How do you bind a protein surface where greasy side chains sit right among charged ones? That is the problem posed by our site on a bacterial 8-oxo-dGTP diphosphatase. The target offers Trp109, Pro115 and Ile118 for burial, but a binder covering them must also accommodate Asp72, Asp74, Asp112, Glu125 and Lys119.

Here is the target: MKTIHVAAAIILDGNKILACQRGYGEFKGGWEFPGGKLEPNETAEQACIREIKEELSVDIEVARHLYTAEHDYDTFHLSMDCFVCSIVSGTIVDTEHEDMKWLPLDNLWSVDWLPADIKVVGAIEASLA

And here is our starting minibinder, 66 residues long: NEEEELKELIKILKRLYRKVMQFAEELAKTDPGSPEAKNLIELIIILMKRMAKTYEKIVEIIEQMQ

Structure prediction before any mutation:
Amino acid sequence: MKTIHVAAAIILDGNKILACQRGYGEFKGGWEFPGGKLEPNETAEQACIREIKEELSVDIEVARHLYTAEHDYDTFHLSMDCFVCSIVSGTIVDTEHEDMKWLPLDNLWSVDWLPADIKVVGAIEASLA
Amino acid sequence: NEEEELKELIKILKRLYRKVMQFAEELAKTDPGSPEAKNLIELIIILMKRMAKTYEKIVEIIEQMQ
Repeated sequence: MKTIHVAAAIILDGNKILACQRGYGEFKGGWEFPGGKLEPNETAEQACIREIKEELSVDIEVARHLYTAEHDYDTFHLSMDCFVCSIVSGTIVDTEHEDMKWLPLDNLWSVDWLPADIKVVGAIEASLA
Repeated sequence: NEEEELKELIKILKRLYRKVMQFAEELAKTDPGSPEAKNLIELIIILMKRMAKTYEKIVEIIEQMQ
């Protein structure tokens, strides 16, 4: 089974995190943390920063690695490194996603998360306990 | 207000329930002990724990409406 390595940003602003609704592809309509695949010779942290700049047009600062979600899909294994981040410059310009929401930390389940992202939300809530 | 908060929590509860049932149906078709079964069990546990917390909050709100 092929493993796809991705990096995802848990972008924190006060008591809210950014959730994004996929606009395209197999998982269209599902909610996720923004991010994407690692490129050759790129660390997961570097991929996280690059993908957020590409997708959302903002510069982020990575505070820490929170969680690596492992998930088996039908045709591939997903390995997703999740980083707690904050926006340091720019204004979000959404060209990749169908919708975006800032979710309060006490209301993270108000959107329909993709399976791997359900595990990430679980990890976020566990880290707050 | 309490009525709007209650409606939102009920909406969340319905979504969580739908996802649990969906994963449970898939689990029933999956070989016990497989990696796929482990994924589904993890997801069901996470969602059911969240459902329990959601029920508790709903009860608190209903009690406050008295």

Every structure and every shift in binding here is computed, and none has been checked by experiment.

The binder presents two helices. Helix 1 lays Ile12, Arg15, Lys19 and Phe23 along the target from Trp109 to Ile118, while helix 2 spans from target His71 to Glu125. Each candidate is made from the best design so far, which we call the parent.

## Candidate 1: Arg15Met

So here's the deal with the Arg15Met variant: it is predicted to bind the target better. On helix 1, arginine hydrogen-bonds to the backbone of target Trp109 and Ser110. Methionine gives up those bonds but still rests against target Asp112, and binder Lys19 gains a hydrogen bond to the backbone of target Trp113. Perhaps a flexible, uncharged chain is cheaper to bury here. This becomes the parent.

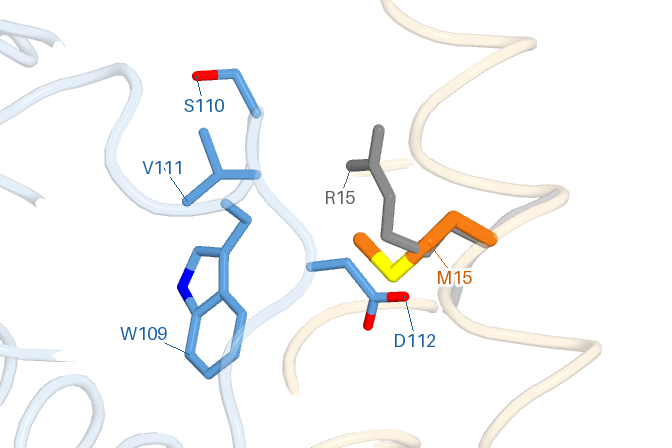
Arg15Met beside target Trp109, Ser110 and Asp112, with the old side chain gray, the new one orange and target residues blue. Only one of the repeated predictions is pictured each time, with dashes for its possible hydrogen bonds; the description keeps to bonds found in a majority of the models.

## Candidate 2: Met15Gln and Glu42Gln

Predicted affinity after Met15Gln and Glu42Gln is reduced. Gln15 loses methionine's contact with target Asp112, and binder Lys19 loses its backbone hydrogen bond. On helix 2, Gln42 still meets target Lys119 but, being neutral, cannot keep the salt bridge. Either mutation could be responsible, and neither is kept.

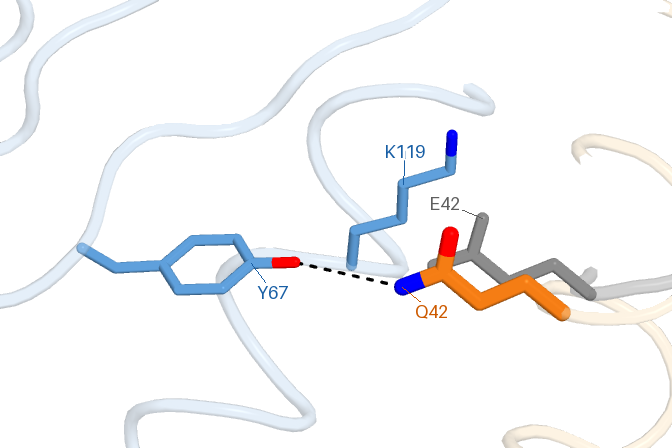
Glu42Gln with target Tyr67 and Lys119.

## Candidate 3: Glu36Val and Asn39Ser

Next to the parent, the variant with Glu36Val and Asn39Ser is expected to bind better. On helix 2, Glu36 sits near target Asp74, negative beside negative. Valine removes that pairing and leans on target Asp72. Ser39 preserves asparagine's contacts, including a hydrogen bond to the Asp72 backbone, and binder Leu43 now reaches target His71. Relief of repulsion is a plausible reason, though the mutations aren't tested separately. Both go forward.

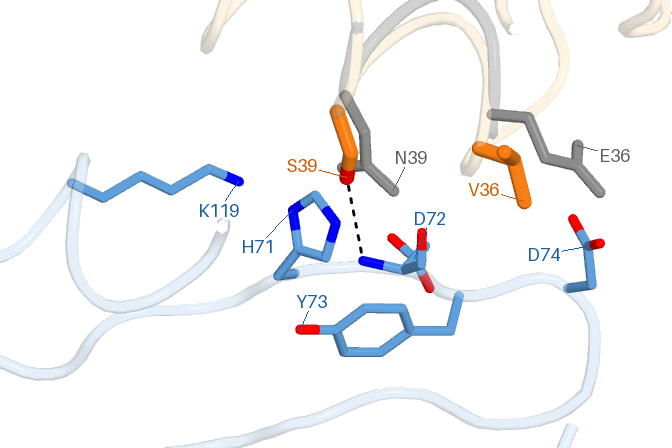
Glu36Val and Asn39Ser near target His71, Asp72 and Asp74.

## Candidate 4: Met15Phe

Compared with the parent, the binder carrying Met15Phe shows a large loss of predicted affinity. The ring still contacts target Asp112, but binder Ile12 comes away from target Trp109 and Ser110, and binder Lys19 loses its backbone hydrogen bond. A rigid ring may wedge helix 1 outward where methionine can bend to fit. We keep Met15.

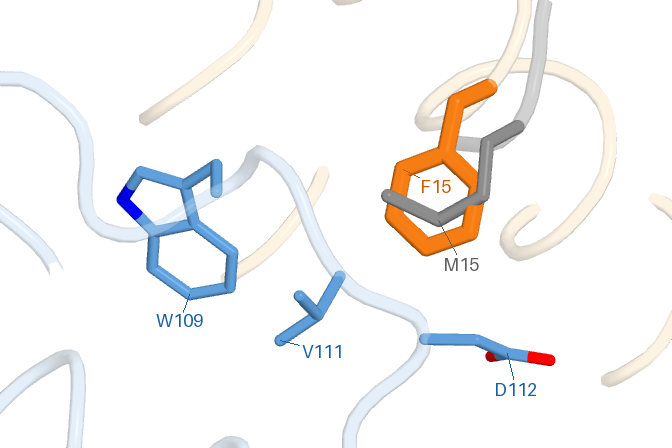
Met15Phe with target Trp109, Val111 and Asp112.

## Candidate 5: Asn1Ser

Here's the deal with Asn1Ser: modelled binding is about the same. Neither side chain makes a lasting target contact from the binder's amino terminus, so the parent stays.

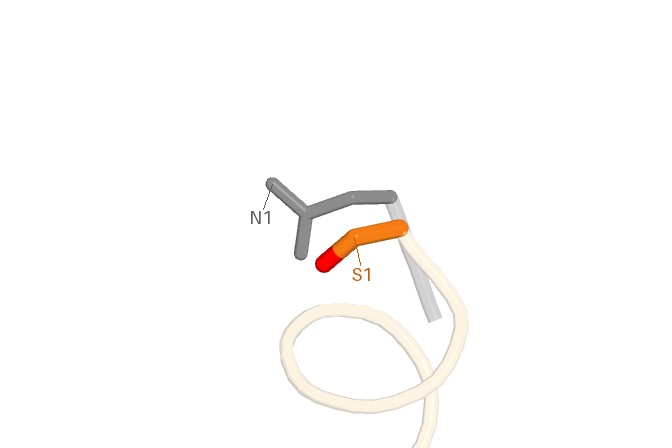
Asn1Ser, with no target residue near enough to draw.

## Candidate 6: Pro35Tyr and Ser39Tyr

After Pro35Tyr and Ser39Tyr, computed affinity is sharply reduced. On helix 2, Tyr35 meets target Asp72 as proline does. Tyr39 trades serine's bond to the Asp72 backbone for hydrogen bonds to target Tyr73 and the Ala116 backbone. Meanwhile, binder Val36 and Leu43 lose contacts, suggesting that the added bulk disrupts more than the new bonds repay. Both are discarded.

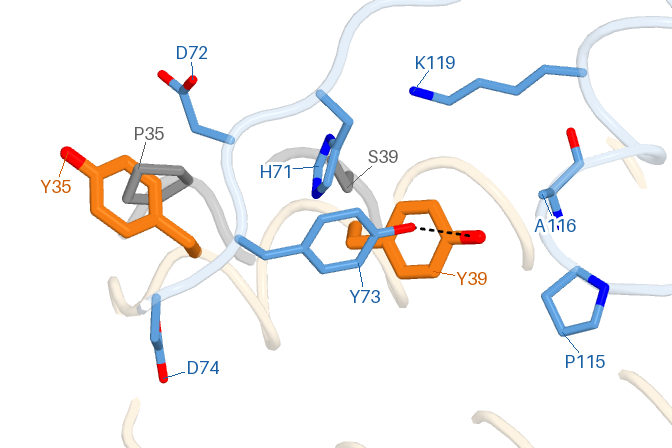
Pro35Tyr and Ser39Tyr among target His71, Asp72, Tyr73 and Ala116.

## Candidate 7: Met15Arg and Arg50Gln

Next to the parent, the variant with Met15Arg and Arg50Gln is predicted to bind far worse. Arg15 recovers its original backbone hydrogen bonds. On helix 2, Gln50 exchanges a salt bridge with target Glu125 for a hydrogen bond to target Trp109. Undoing our earlier gain at position 15 probably contributes, but glutamine's share is unknown. The parent stands.

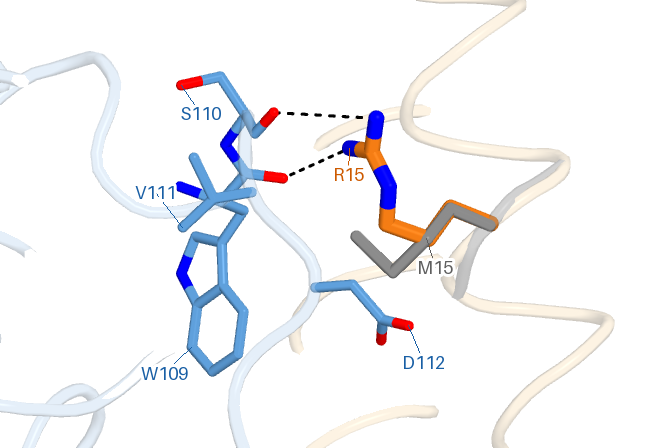
Met15Arg alongside target Trp109 through Asp112.

## Candidate 8: Lys19Arg

Compared with the parent, the binder carrying Lys19Arg shows essentially no change in predicted affinity. Both residues form a salt bridge with target Asp112 and a hydrogen bond to the target's Trp113 backbone, so either positive group seems to serve. Lysine stays.

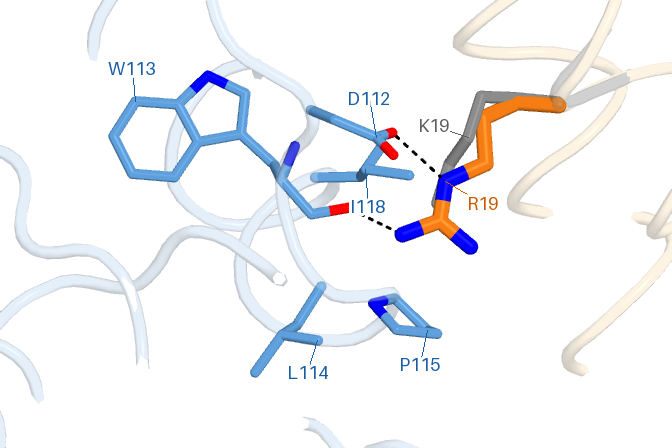
Lys19Arg facing target Asp112 and Trp113.

## Candidate 9: Pro35Gly and Arg50Ala

So here's the deal with Pro35Gly plus Arg50Ala: the variant is predicted to bind better. Gly35 only grazes target Asp72, and binder Lys19 loses its backbone hydrogen bond. But Ala50 stays against target Trp109, binder Leu16 and Leu47 close in on that residue, and binder Lys53 takes over the salt bridge with target Glu125. Removing the long arginine may let the helices settle around the tryptophan, although glycine could contribute too. The pair enters the parent.

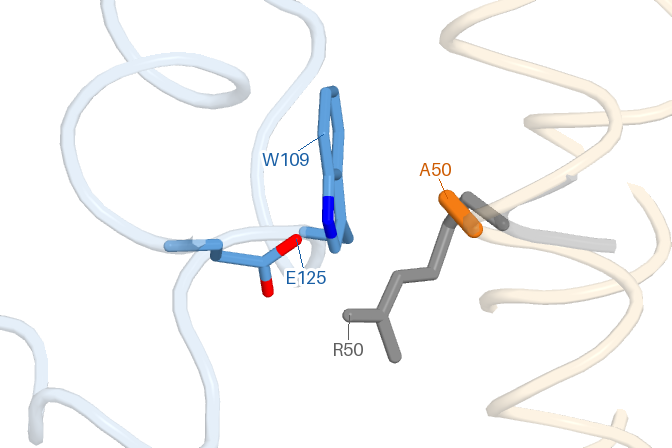
Arg50Ala with target Trp109 and Glu125.

## Candidate 10: Lys19Met and Val36Thr

Expected affinity after Lys19Met and Val36Thr is greatly reduced. Methionine has roughly lysine's reach without its charge, so the salt bridge to target Asp112 disappears. Threonine, shaped like valine but more polar, merely brushes the target around Asp72. Both losses may matter, and we keep neither mutation.

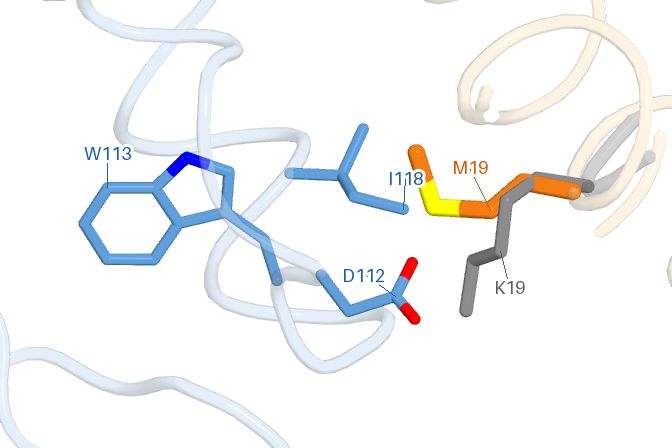
Lys19Met near target Asp112, Trp113 and Ile118.

## Candidate 11: Ile12Trp

Next to the parent, the Ile12Trp variant is modelled to bind far worse. Tryptophan retains isoleucine's contacts with target Trp109 and Ser110 and adds Asn107. Over on helix 2, however, Leu47 parts from target Trp109 and Glu42 fits less closely against target Lys119. The large ring seems to gain local contact at the expense of the overall fit. Ile12 stays.

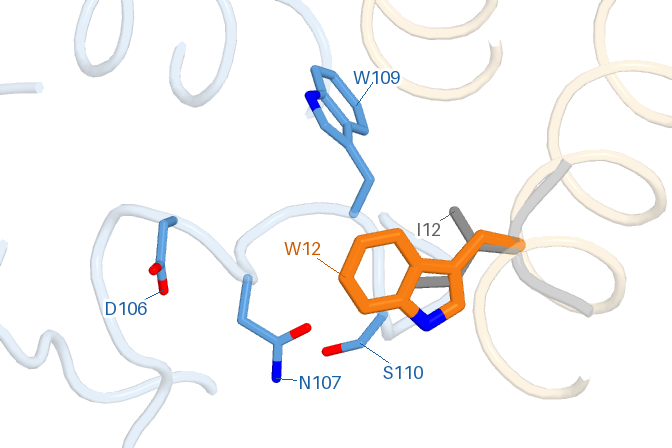
Ile12Trp beside target Asn107, Trp109 and Ser110.

## Candidate 12: Glu42Gln and Leu43Pro

Compared with the parent, the binder carrying Glu42Gln and Leu43Pro shows a steep loss of computed affinity. Gln42 forfeits the salt bridge to target Lys119, and Pro43 loses leucine's contacts with target His71 and Pro115. Proline also lacks the backbone amide hydrogen that a helix relies on, so it may distort helix 2. We drop both.

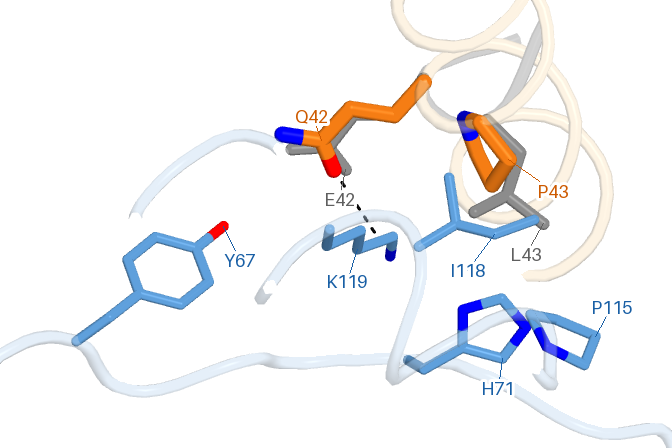
Glu42Gln and Leu43Pro with target His71, Pro115, Ile118 and Lys119.

## Candidate 13: Glu2Leu and Met21Lys

The story with Glu2Leu and Met21Lys is that predicted binding stays about the same. Both alter charge on helix 1, but neither position engages the target consistently, before or after. The parent is retained.

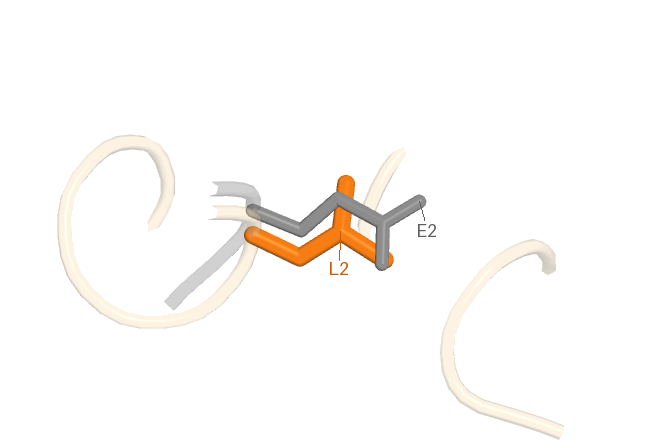
Glu2Leu, with no target residue within drawing range.

## Candidate 14: Glu8Asp and Lys11Arg

Modelled affinity after Glu8Asp and Lys11Arg is practically unchanged. On helix 1, position 8 shifts its faint contact from target Ser110 to Asn107. Arg11 adds a hydrogen bond to the target's Ser110 backbone, and binder Lys19 regains its own backbone bond. The contacts don't explain why this brings no benefit. Neither mutation goes forward.

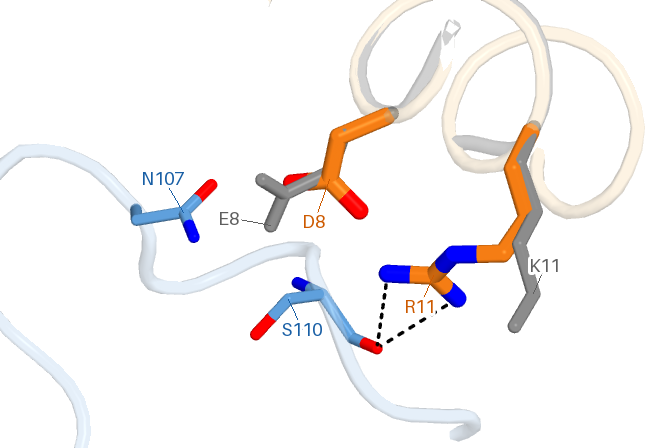
Glu8Asp and Lys11Arg near target Asn107 and Ser110.

## Candidate 15: Phe23Tyr and Lys53Ser

Next to the parent, the variant with Phe23Tyr and Lys53Ser is expected to bind about equally well. Tyr23 holds on to target Ile118 but loses Pro115, while Ser53 abandons the salt bridge with target Glu125. That bridge appears dispensable, unless the mutations offset each other. We stay with the parent.

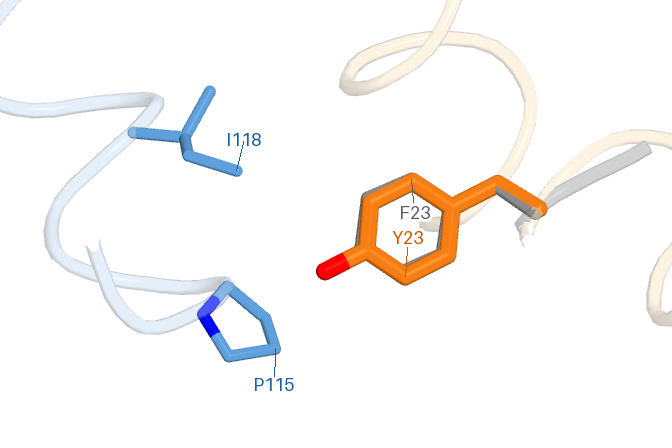
Phe23Tyr with target Pro115 and Ile118.

## Candidate 16: Phe23Ser and Ile46Tyr

Compared with the parent, the binder carrying Phe23Ser and Ile46Tyr shows a large drop in predicted affinity. Serine cannot cover target Pro115 and Ile118 as phenylalanine does. On helix 2, Tyr46 picks up target Gly122 but leaves Trp109, and binder Leu16 loses that tryptophan as well. The pair probably opens a gap in one place and crowds another. Neither is kept.

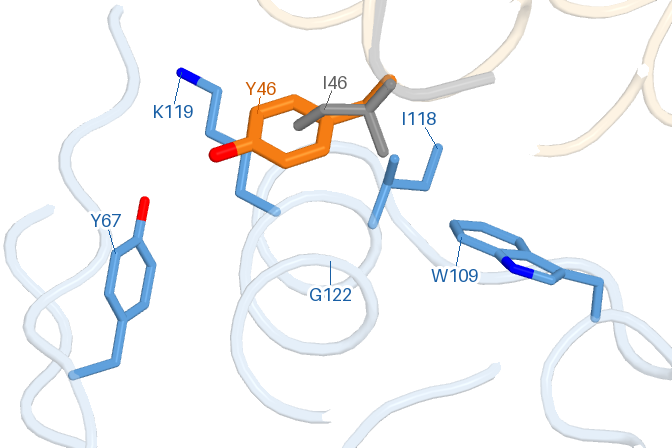
Ile46Tyr among target Trp109, Ile118, Lys119 and Gly122.

## Candidate 17: Glu8Gln and Lys19Met

Here's the deal with Glu8Gln and Lys19Met: computed binding is worse. Position 8 loses only a glancing contact with target Ser110, whereas Met19 again removes the salt bridge to target Asp112. Two setbacks sharing Lys19Met point toward that charge, though neither isolates it. The parent remains.

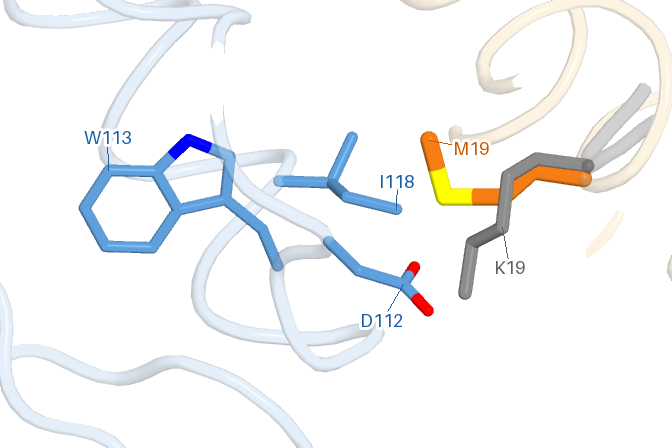
Lys19Met with target Asp112, Trp113 and Ile118.

## Candidate 18: Glu42Asp and Ala50Leu

After Glu42Asp and Ala50Leu, predicted affinity is heavily reduced. Aspartate keeps the charge but seems too short to bridge to target Lys119. Leu50 touches target Trp109, yet binder Leu16, Ile46 and Leu47 all lose contact with it, as though the larger side chain props the interface open. Both are set aside.

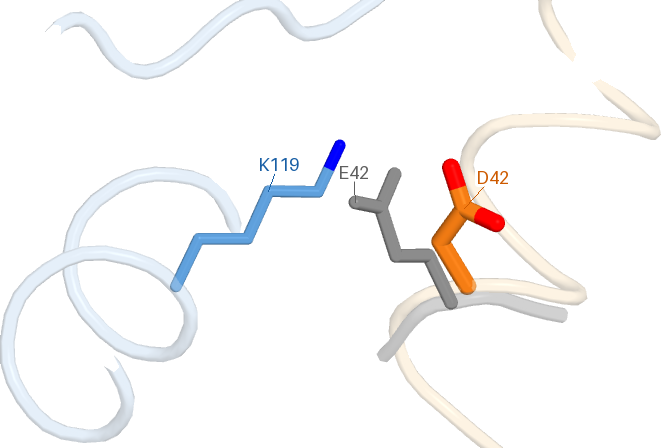
Glu42Asp opposite target Lys119.

## What this target wants

The best design overall is candidate 9, which carries Arg15Met, Pro35Gly, Glu36Val, Asn39Ser and Arg50Ala. It is predicted to bind far better than the start, and its interface is modelled with confidence.

Here is its sequence: NEEEELKELIKILKMLYRKVMQFAEELAKTDPGSGVAKSLIELIIILMKAMAKTYEKIVEIIEQMQ

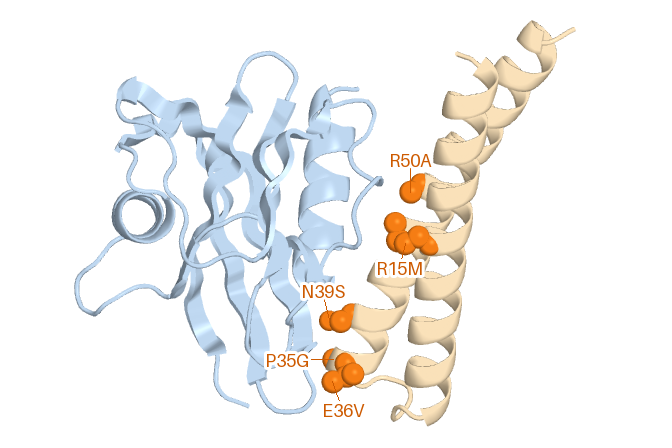
The whole final complex, with the target pale blue, the binder pale orange and side chains that differ from the start as orange spheres.

The predictions favor a close-fitting nonpolar center. Binder Ile12, Leu16, Ile46, Leu47 and a small Ala50 surround target Trp109, while Leu43 and an aromatic ring at position 23 cover the target's Pro115 and Ile118 patch. At binder position 15, slim, flexible methionine is the best of the residues tried.

Around that center, they favor lysine or arginine at binder position 19 for target Asp112, and glutamate at 42, with both its charge and its reach, for target Lys119. Facing the target's acidic stretch from Asp72 to Asp74, they prefer compact, neutral Val36 and Ser39. Several of these preferences rest on paired mutations, so hold them loosely.

What the predictions discourage is extra bulk at binder positions 12 and 15, and probably at 39, 46 and 50, along with proline in the middle of helix 2 or an acid beside target Asp74. On this surface, they favor preserving the fit of neighboring side chains over adding one more hydrogen bond.